Biochemist: What is the target, and where is its binding site?

Structural biologist: It is a nuclear transport factor 2 family protein from Tessaracoccus defluvii, possibly a single domain. The site spans helices, strands and a loop, mixing charged and hydrophobic side chains. All structures and binding effects here are model predictions, with no experiment behind them.

Biochemist: The target sequence is MVESYPADLPTGDPESAAIVAGWQEYFRVYEKYAADPLGYSDFSELMYVTTGDEANEVLDGIAHLREEDLRVEGGLQIRDVSVSTPVPDDLGIRTATVKFCSDSSRVRLFRISTGERVLVERTLLEAFTMEEGADGKWRVAKVRNQAASC

The starting 65-residue minibinder is MKLSDKEKQRLAPVLEQLIEDGRITEQEAREIKESADTGWYDRSLFRKLPPSFLKEMGLYPLLFF

Modelled complex:
Amino acid sequence: MVESYPADLPTGDPESAAIVAGWQEYFRVYEKYAADPLGYSDFSELMYVTTGDEANEVLDGIAHLREEDLRVEGGLQIRDVSVSTPVPDDLGIRTATVKFCSDSSRVRLFRISTGERVLVERTLLEAFTMEEGADGKWRVAKVRNQAASC
Amino acid sequence: MKLSDKEKQRLAPVLEQLIEDGRITEQEAREIKESADTGWYDRSLFRKLPPSFLKEMGLYPLLFF
Repeated sequence: MVESYPADLPTGDPESAAIVAGWQEYFRVYEKYAADPLGYSDFSELMYVTTGDEANEVLDGIAHLREEDLRVEGGLQIRDVSVSTPVPDDLGIRTATVKFCSDSSRVRLFRISTGERVLVERTLLEAFTMEEGADGKWRVAKVRNQAASC
Repeated sequence: MKLSDKEKQRLAPVLEQLIEDGRITEQEAREIKESADTGWYDRSLFRKLPPSFLKEMGLYPLLFF
């Protein structure tokens, strides 16, 4: 669960607001599954927040948490959000990039079997590629990140 | 974060093993090497690296967000 978004999200026009909404909904869904990796067998909500191969990436991430005996609990702080102007890709699919800083210093990572907290702290500069679906909803298609001080 | 020359030397045999095991393609290995030079990582590719290696490099957190 994202603990905080900045007050000044780039939602000043309807299209930027729609992109931000899809981006925020992705975090809600991702963090729901990551908080309880063993608790779900139905991942159909991913189809509403991801496109391309990103649904498979999220599933791989949940499988990784299971393999490592980990779950993730809240505390992600997001800063410095920008949204690019949408442009069509080579197939005519409209794309935009959401760039932001994510700070996981308050995120709680736990061993599922013991409840022991595992400290994994990092600030990342992130670039999410968003695509507009035929239904007009924006979904996450790709995640790129960089370890950064932001 | 960019990897040092020493860290890239440690990355090379990891990538070779992953190619041999059929876990990544040669193109994916080239993309991971390029990421090591730029510091920008495609999370789906980076997830294919062994967790122990990512922890040693200080890059394990990149998998979570």

Each trial alters the best binder so far, the parent sequence. Trial 1 changes arginine 43 to histidine, serine 44 to threonine, tyrosine 60 to histidine and leucine 62 to isoleucine. What happens?

Structural biologist: Binder Arg43 forms salt bridges with target Glu54 and Glu57 and hydrogen bonds with Tyr26 and the Val143 backbone. Ser44, Tyr60 and Leu62 meet target Glu57, His64 and Leu124/Asn145, respectively. The variant is predicted to bind far worse, with no reliable placement. Losing arginine's charge and reach may contribute.

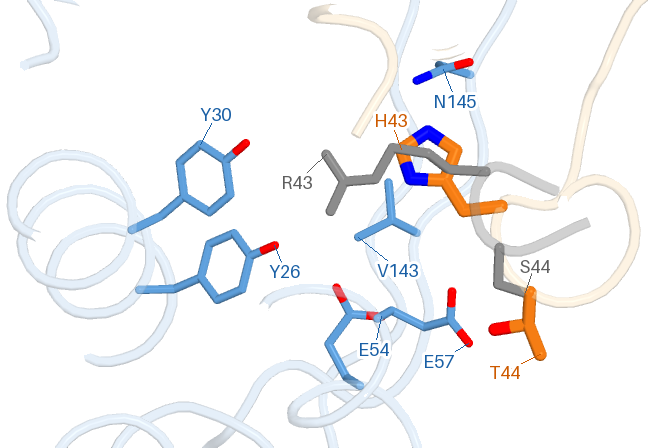
Arginine 43 to histidine and serine 44 to threonine near target Tyr26, Glu54 and Glu57, with old side chains gray, new ones orange and target residues blue. These views use one predicted model apiece and draw its polar contacts as dashes; the description keeps to bonds found in a majority of the models.

Biochemist: Trial 2 changes tyrosine 41 to phenylalanine.

Structural biologist: This loop residue pairs backbone to backbone with target Asn145. The variant is predicted to bind better and becomes the parent sequence. The pairing persists, and binder Met1 gains a backbone bond to target Ala147. Any benefit from dropping the hydroxyl seems indirect.

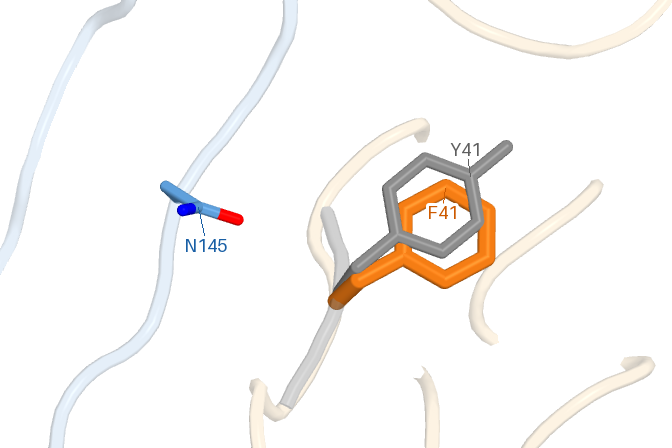
Tyrosine 41 to phenylalanine beside target Asn145.

Biochemist: What about trial 3: phenylalanine 41 to tyrosine, proline 61 to phenylalanine, and leucines 62 and 63 to phenylalanine?

Structural biologist: Besides the Asn145 pairing, these positions touch the target through Pro61 at Val120 and Arg122, Leu62 at Leu124, and Leu63 at His64. This design is predicted to bind far worse. Phe61 and Phe62 still pack, but Phe63 only grazes target Asn145, and the binder loses its Met1 bond and Arg43's bridge to Glu57. The added bulk may disturb its seating.

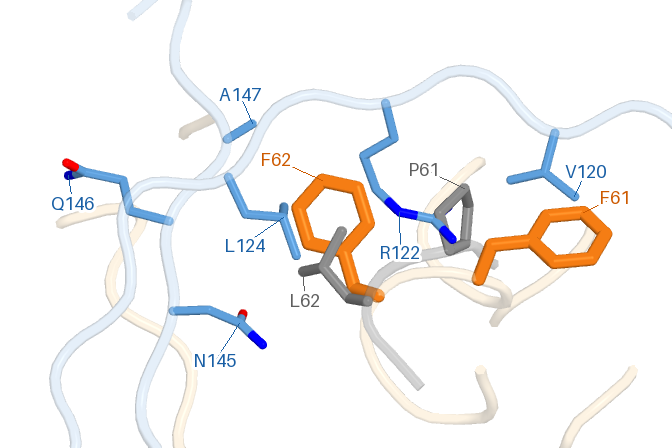
Leucine 62 and proline 61 to phenylalanine near target Val120, Arg122 and Leu124.

Biochemist: Trial 4 changes tryptophan 40 to threonine, aspartate 42 to glutamate, arginine 43 to tyrosine and glycine 58 to tryptophan.

Structural biologist: Alongside Arg43's network, binder Trp40 covers target strand residues 125–127 and 144–146. Asp42 pairs with target Lys142, and Gly58's backbone with target Arg122. Predicted binding is far worse, with no dependable pose. Removing a broad ring and a positive charge together probably strips away much of the grip.

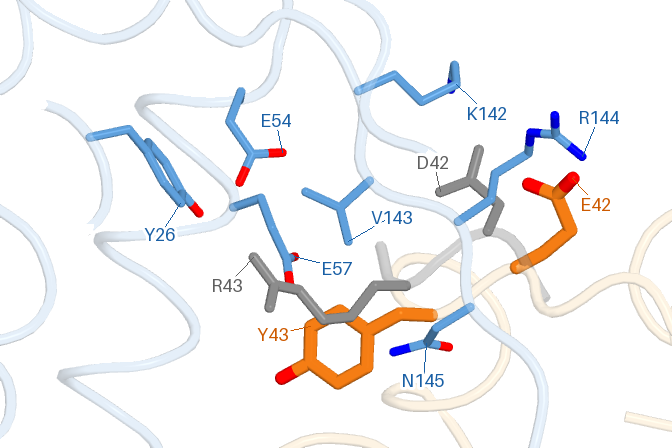
Arginine 43 to tyrosine and aspartate 42 to glutamate, overlaid on the earlier pose near target Glu54, Glu57 and Lys142.

Biochemist: And trial 5, with methionine 1 to glycine, arginine 43 to glutamine, leucine 59 to isoleucine and leucine 62 to phenylalanine?

Structural biologist: Met1 contacts target Ala147, Arg43 the glutamates and Leu62 Leu124, while Leu59 brushes target Arg122 and Ala147. The model predicts far worse binding. Neutral Gln43 keeps the backbone bond but loses the salt bridges and the Tyr26 bond. The binder shifts, putting Phe62 against target Asp60, Gly61 and His64, which suggests the arginine helps position it.

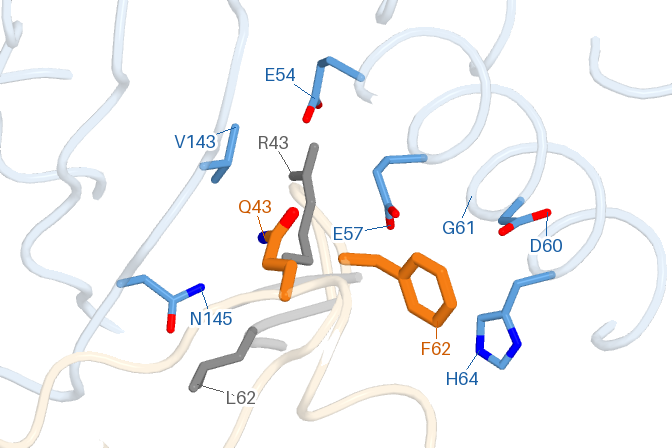
Arginine 43 to glutamine and leucine 62 to phenylalanine near target Glu54, Glu57 and His64.

Biochemist: Trial 6 changes methionine 1 to leucine, arginine 43 to aspartate, leucine 62 to valine and leucine 63 to glutamine.

Structural biologist: The originals meet target Ala147, the glutamates, Leu124 and His64, respectively. This combination is predicted to bind far worse and finds no trustworthy pose. Aspartate facing glutamates should be repelled, although its effect is not isolated.

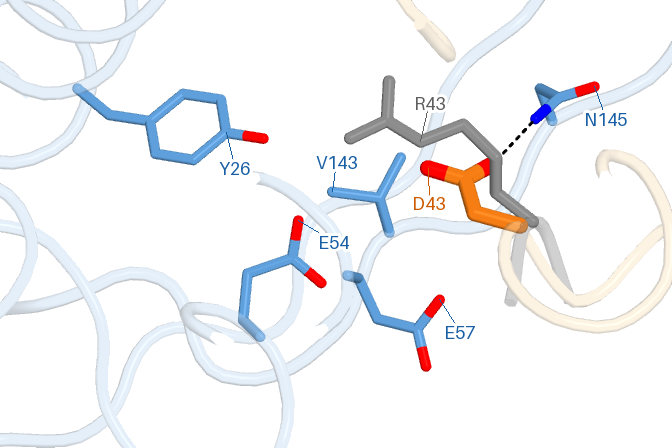
Arginine 43 to aspartate near target Tyr26, Glu54 and Glu57.

Biochemist: Trial 7 is phenylalanine 64 to tyrosine alone.

Structural biologist: Phe64 lies against target His64 and Leu65, and its backbone bonds to target Tyr30. The substitution is predicted to bind far worse. Packing survives, but the Tyr30 bond disappears. Perhaps the hydroxyl fits poorly in this particular arrangement.

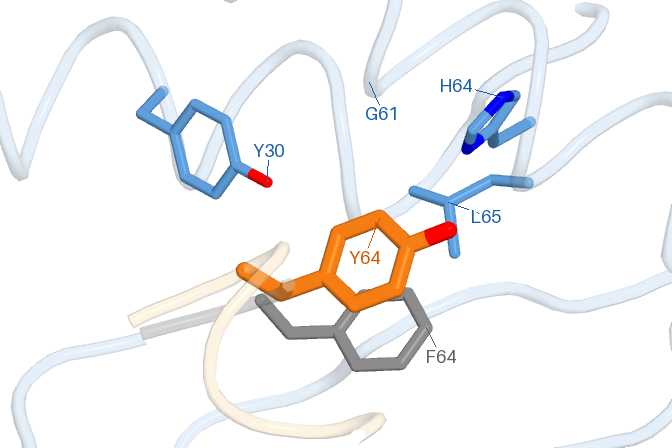
Phenylalanine 64 to tyrosine near target Tyr30, His64 and Leu65.

Biochemist: How does phenylalanine 41 to isoleucine fare in trial 8?

Structural biologist: Phe41 makes the backbone pairing with target Asn145. With isoleucine, the design is predicted to bind worse. The pairing stays and binder Asp42 gains a bridge to target Arg144, but the Met1 bond, Arg43's Glu57 bridge and binder Thr38's bond to target Gln146 go. A ring may support this loop better than a branched side chain.

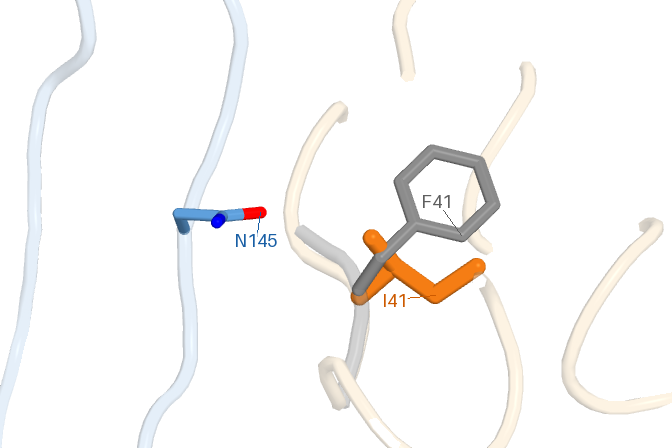
Phenylalanine 41 to isoleucine beside target Asn145.

Biochemist: Trial 9 combines phenylalanine 41 to tyrosine with tyrosine 60, proline 61 and leucine 62 each to phenylalanine.

Structural biologist: Tyr60 hydrogen-bonds to target His64, while the others contact target Asn145, Val120 and Leu124. The result is predicted to bind worse. Phe60, lacking a hydroxyl, moves to target Glu68. Phe61 reaches target Leu109 and Phe62 spreads toward Ala147, but that packing apparently cannot offset losses such as the His64 bond.

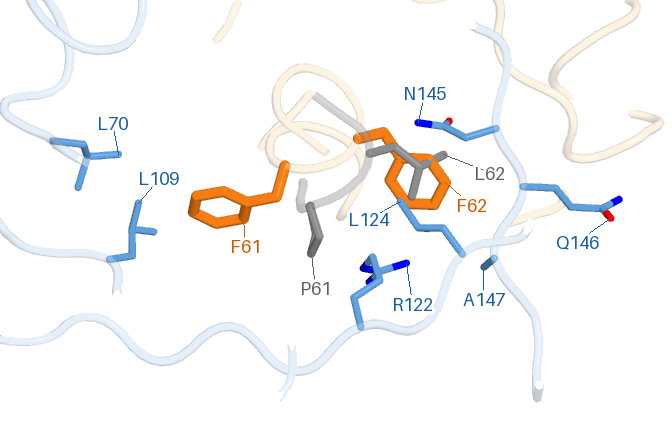
Leucine 62 and proline 61 to phenylalanine near target Leu109, Leu124 and Ala147.

Biochemist: Trial 10 has proline 13 to glutamate, phenylalanine 41 to tyrosine, and proline 61 and leucine 62 to phenylalanine.

Structural biologist: Pro13 has no lasting target contact; the others again meet target Asn145, Val120 and Leu124. Binding is predicted to be far worse. Glu13 stays clear of the target and the new rings pack broadly, while binder Phe65 leaves target Leu76 and Ser104. These contacts do not explain so large a drop.

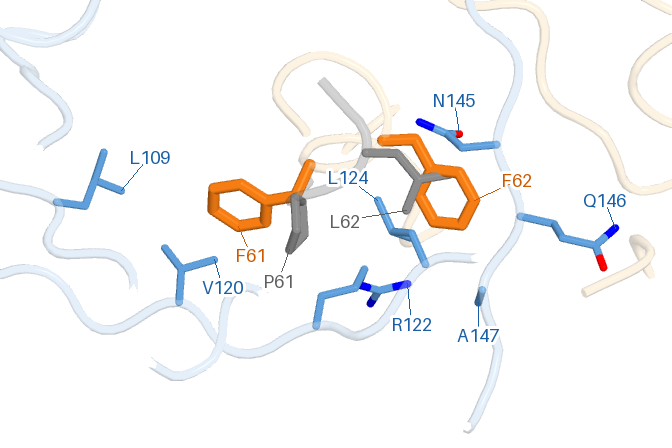
Leucine 62 and proline 61 to phenylalanine near target Val120, Arg122 and Asn145.

Biochemist: Trial 11 changes lysine 55 to leucine, proline 61 to serine, leucine 62 to phenylalanine and phenylalanine 65 to histidine.

Structural biologist: Lys55 forms a salt bridge with target Glu68, Pro61 and Leu62 rest on target Val120 and Leu124, and Phe65 touches target Leu76, Ser104 and Val107. This set is predicted to bind far worse. Leu55 cannot make the bridge, and His65 settles among target Phe27, Tyr30 and Phe128, bonding to Glu126. Burying polar groups there may be costly.

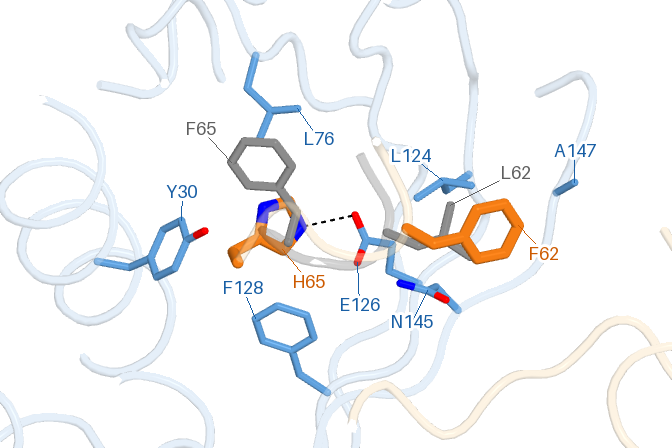
Phenylalanine 65 to histidine and leucine 62 to phenylalanine near target Tyr30, Leu124 and Glu126, with the old binder overlaid on the new pose.

Biochemist: What does proline 61 to serine do alone, in trial 12?

Structural biologist: Pro61 nestles against target Val120 and Arg122. The variant is predicted to bind worse. Serine only skims them, so it probably gives up packing without a compensating hydrogen bond.

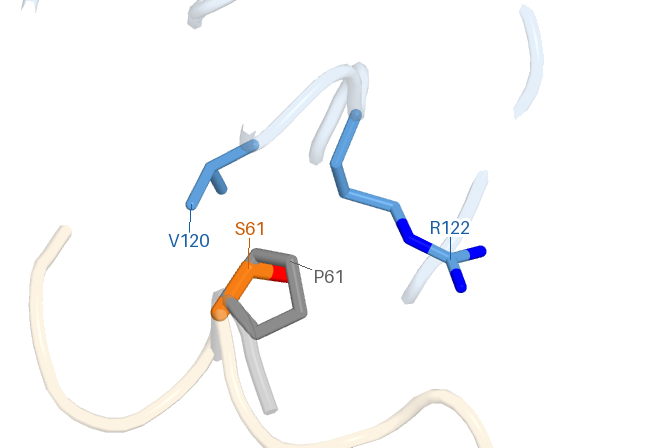
Proline 61 to serine near target Val120 and Arg122.

Biochemist: Trial 13 changes phenylalanine 41 to tyrosine, serine 44 to alanine, proline 51 to lysine and leucine 62 to glutamine.

Structural biologist: Phe41 and Leu62 bond through their backbones to target Asn145, with Leu62 also against Leu124. Ser44 touches target Glu57, and Pro51 target His64. The design is predicted to bind better and becomes the parent sequence. Gln62 keeps the Leu124 contact and adds a hydrogen bond to Asn145, while Lys51 bridges to target Glu67. These polar matches may outweigh losing the Met1 bond and Arg43's Glu57 bridge, though no substitution earns individual credit.

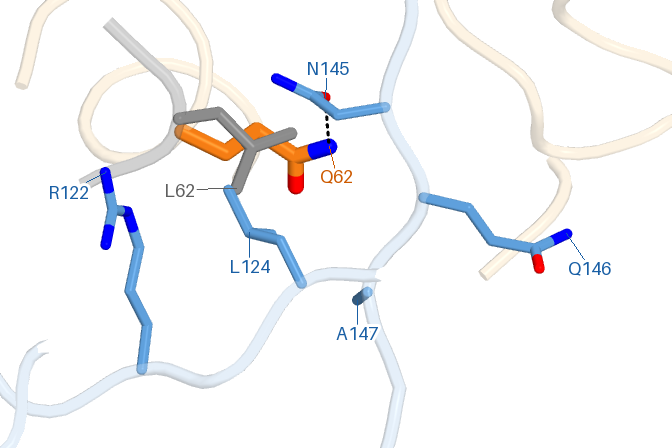
Leucine 62 to glutamine near target Leu124 and Asn145.

Biochemist: Trial 14 changes serine 4 to asparagine.

Structural biologist: Ser4 sits in a loop without sustained target contact. The variant is predicted to bind about the same, so the parent sequence stays. Asn4 makes no lasting contact either, which likely explains the indifference.

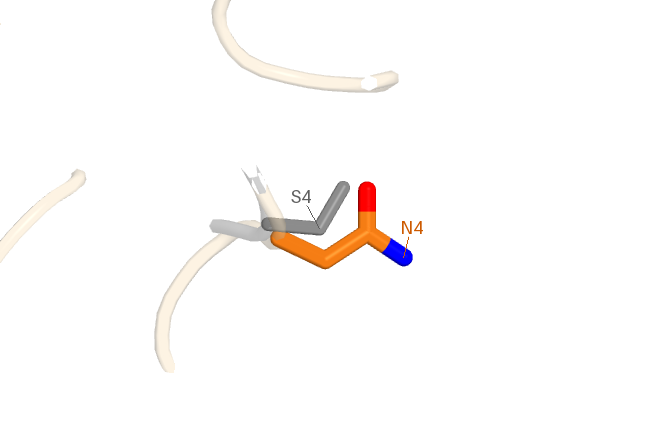
Serine 4 to asparagine, with no target residue near enough to draw.

Biochemist: And trial 15: glutamate 34 to arginine, methionine 57 to valine, proline 61 to serine and phenylalanine 64 to tyrosine?

Structural biologist: Binder Glu34 and Met57 have no persistent target contacts. Pro61 now only grazes target Arg122, and Phe64 rests on target His64. This variant is predicted to bind better and becomes the parent sequence. Ser61 hydrogen-bonds to Arg122, and Tyr64 stays on His64. Each was unfavorable alone earlier, but this parent sequence may offer less to lose, with proline's packing and the Tyr30 bond already gone. Arg34 and Val57 could also help indirectly.

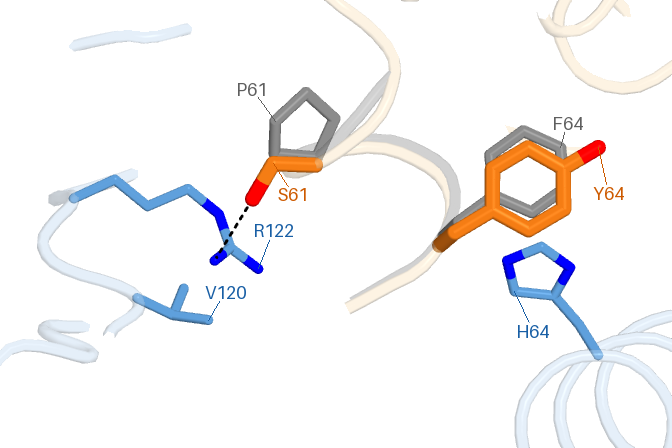
Proline 61 to serine and phenylalanine 64 to tyrosine near target His64 and Arg122.

Biochemist: Trial 16 changes tyrosine 41 to threonine, lysine 51 to leucine, tyrosine 60 to serine and tyrosine 64 to arginine.

Structural biologist: Tyr41 pairs with target Asn145, and the other three all lean on target His64. The design is predicted to bind far worse. Leu51 keeps that contact, but Ser60 and Arg64 do not, although Arg64's backbone bonds to target Tyr30. Losing the aromatic cover around His64 is a plausible cause.

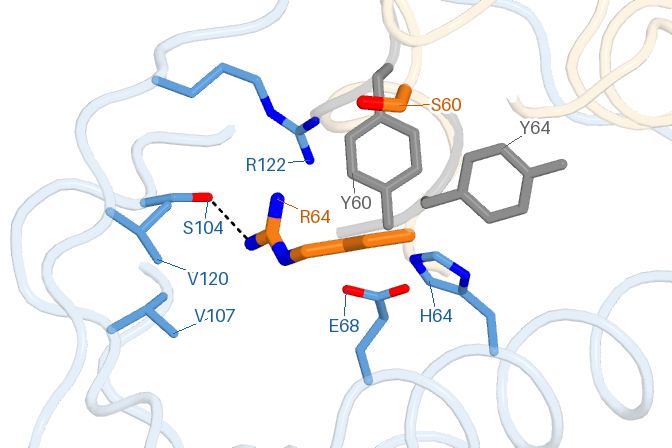
Tyrosine 64 to arginine and tyrosine 60 to serine near target His64, Glu68 and Arg122.

Biochemist: Which design is best overall?

Structural biologist: The one from trial 15, predicted to bind far better than the start, with a confidently modelled interface. Its sequence is MKLSDKEKQRLAPVLEQLIEDGRITEQEAREIKRSADTGWYDRALFRKLPKSFLKEVGLYSQLYF

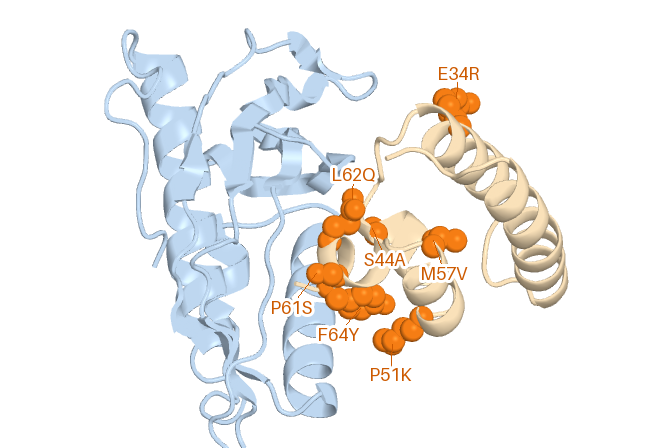
The final complex, with the target pale blue, the binder pale orange and side chains differing from the start as orange spheres.

Biochemist: So what does this target want from a binder?

Structural biologist: At the target's strands, the predictions favor a broad ring at binder Trp40, an acid at 42 facing target Lys142, and an aromatic residue at 41, whose backbone pairs with target Asn145. Long, positive Arg43 and Arg47 suit target Glu54 and Glu57. Around target His64 they favor binder Lys51, Tyr60 and a ring at 64, with hydrophobic Phe65 reaching target Leu65, Leu70 and Leu109. Polar Ser61 and Gln62 suit target Arg122 and Asn145 in the final combination.

They argue against replacing Arg43, putting phenylalanine at 61 or 62, or removing the rings around His64, though that evidence comes from grouped substitutions. Ser61 and Tyr64 are favored only in context, so avoid assuming that either transfers alone.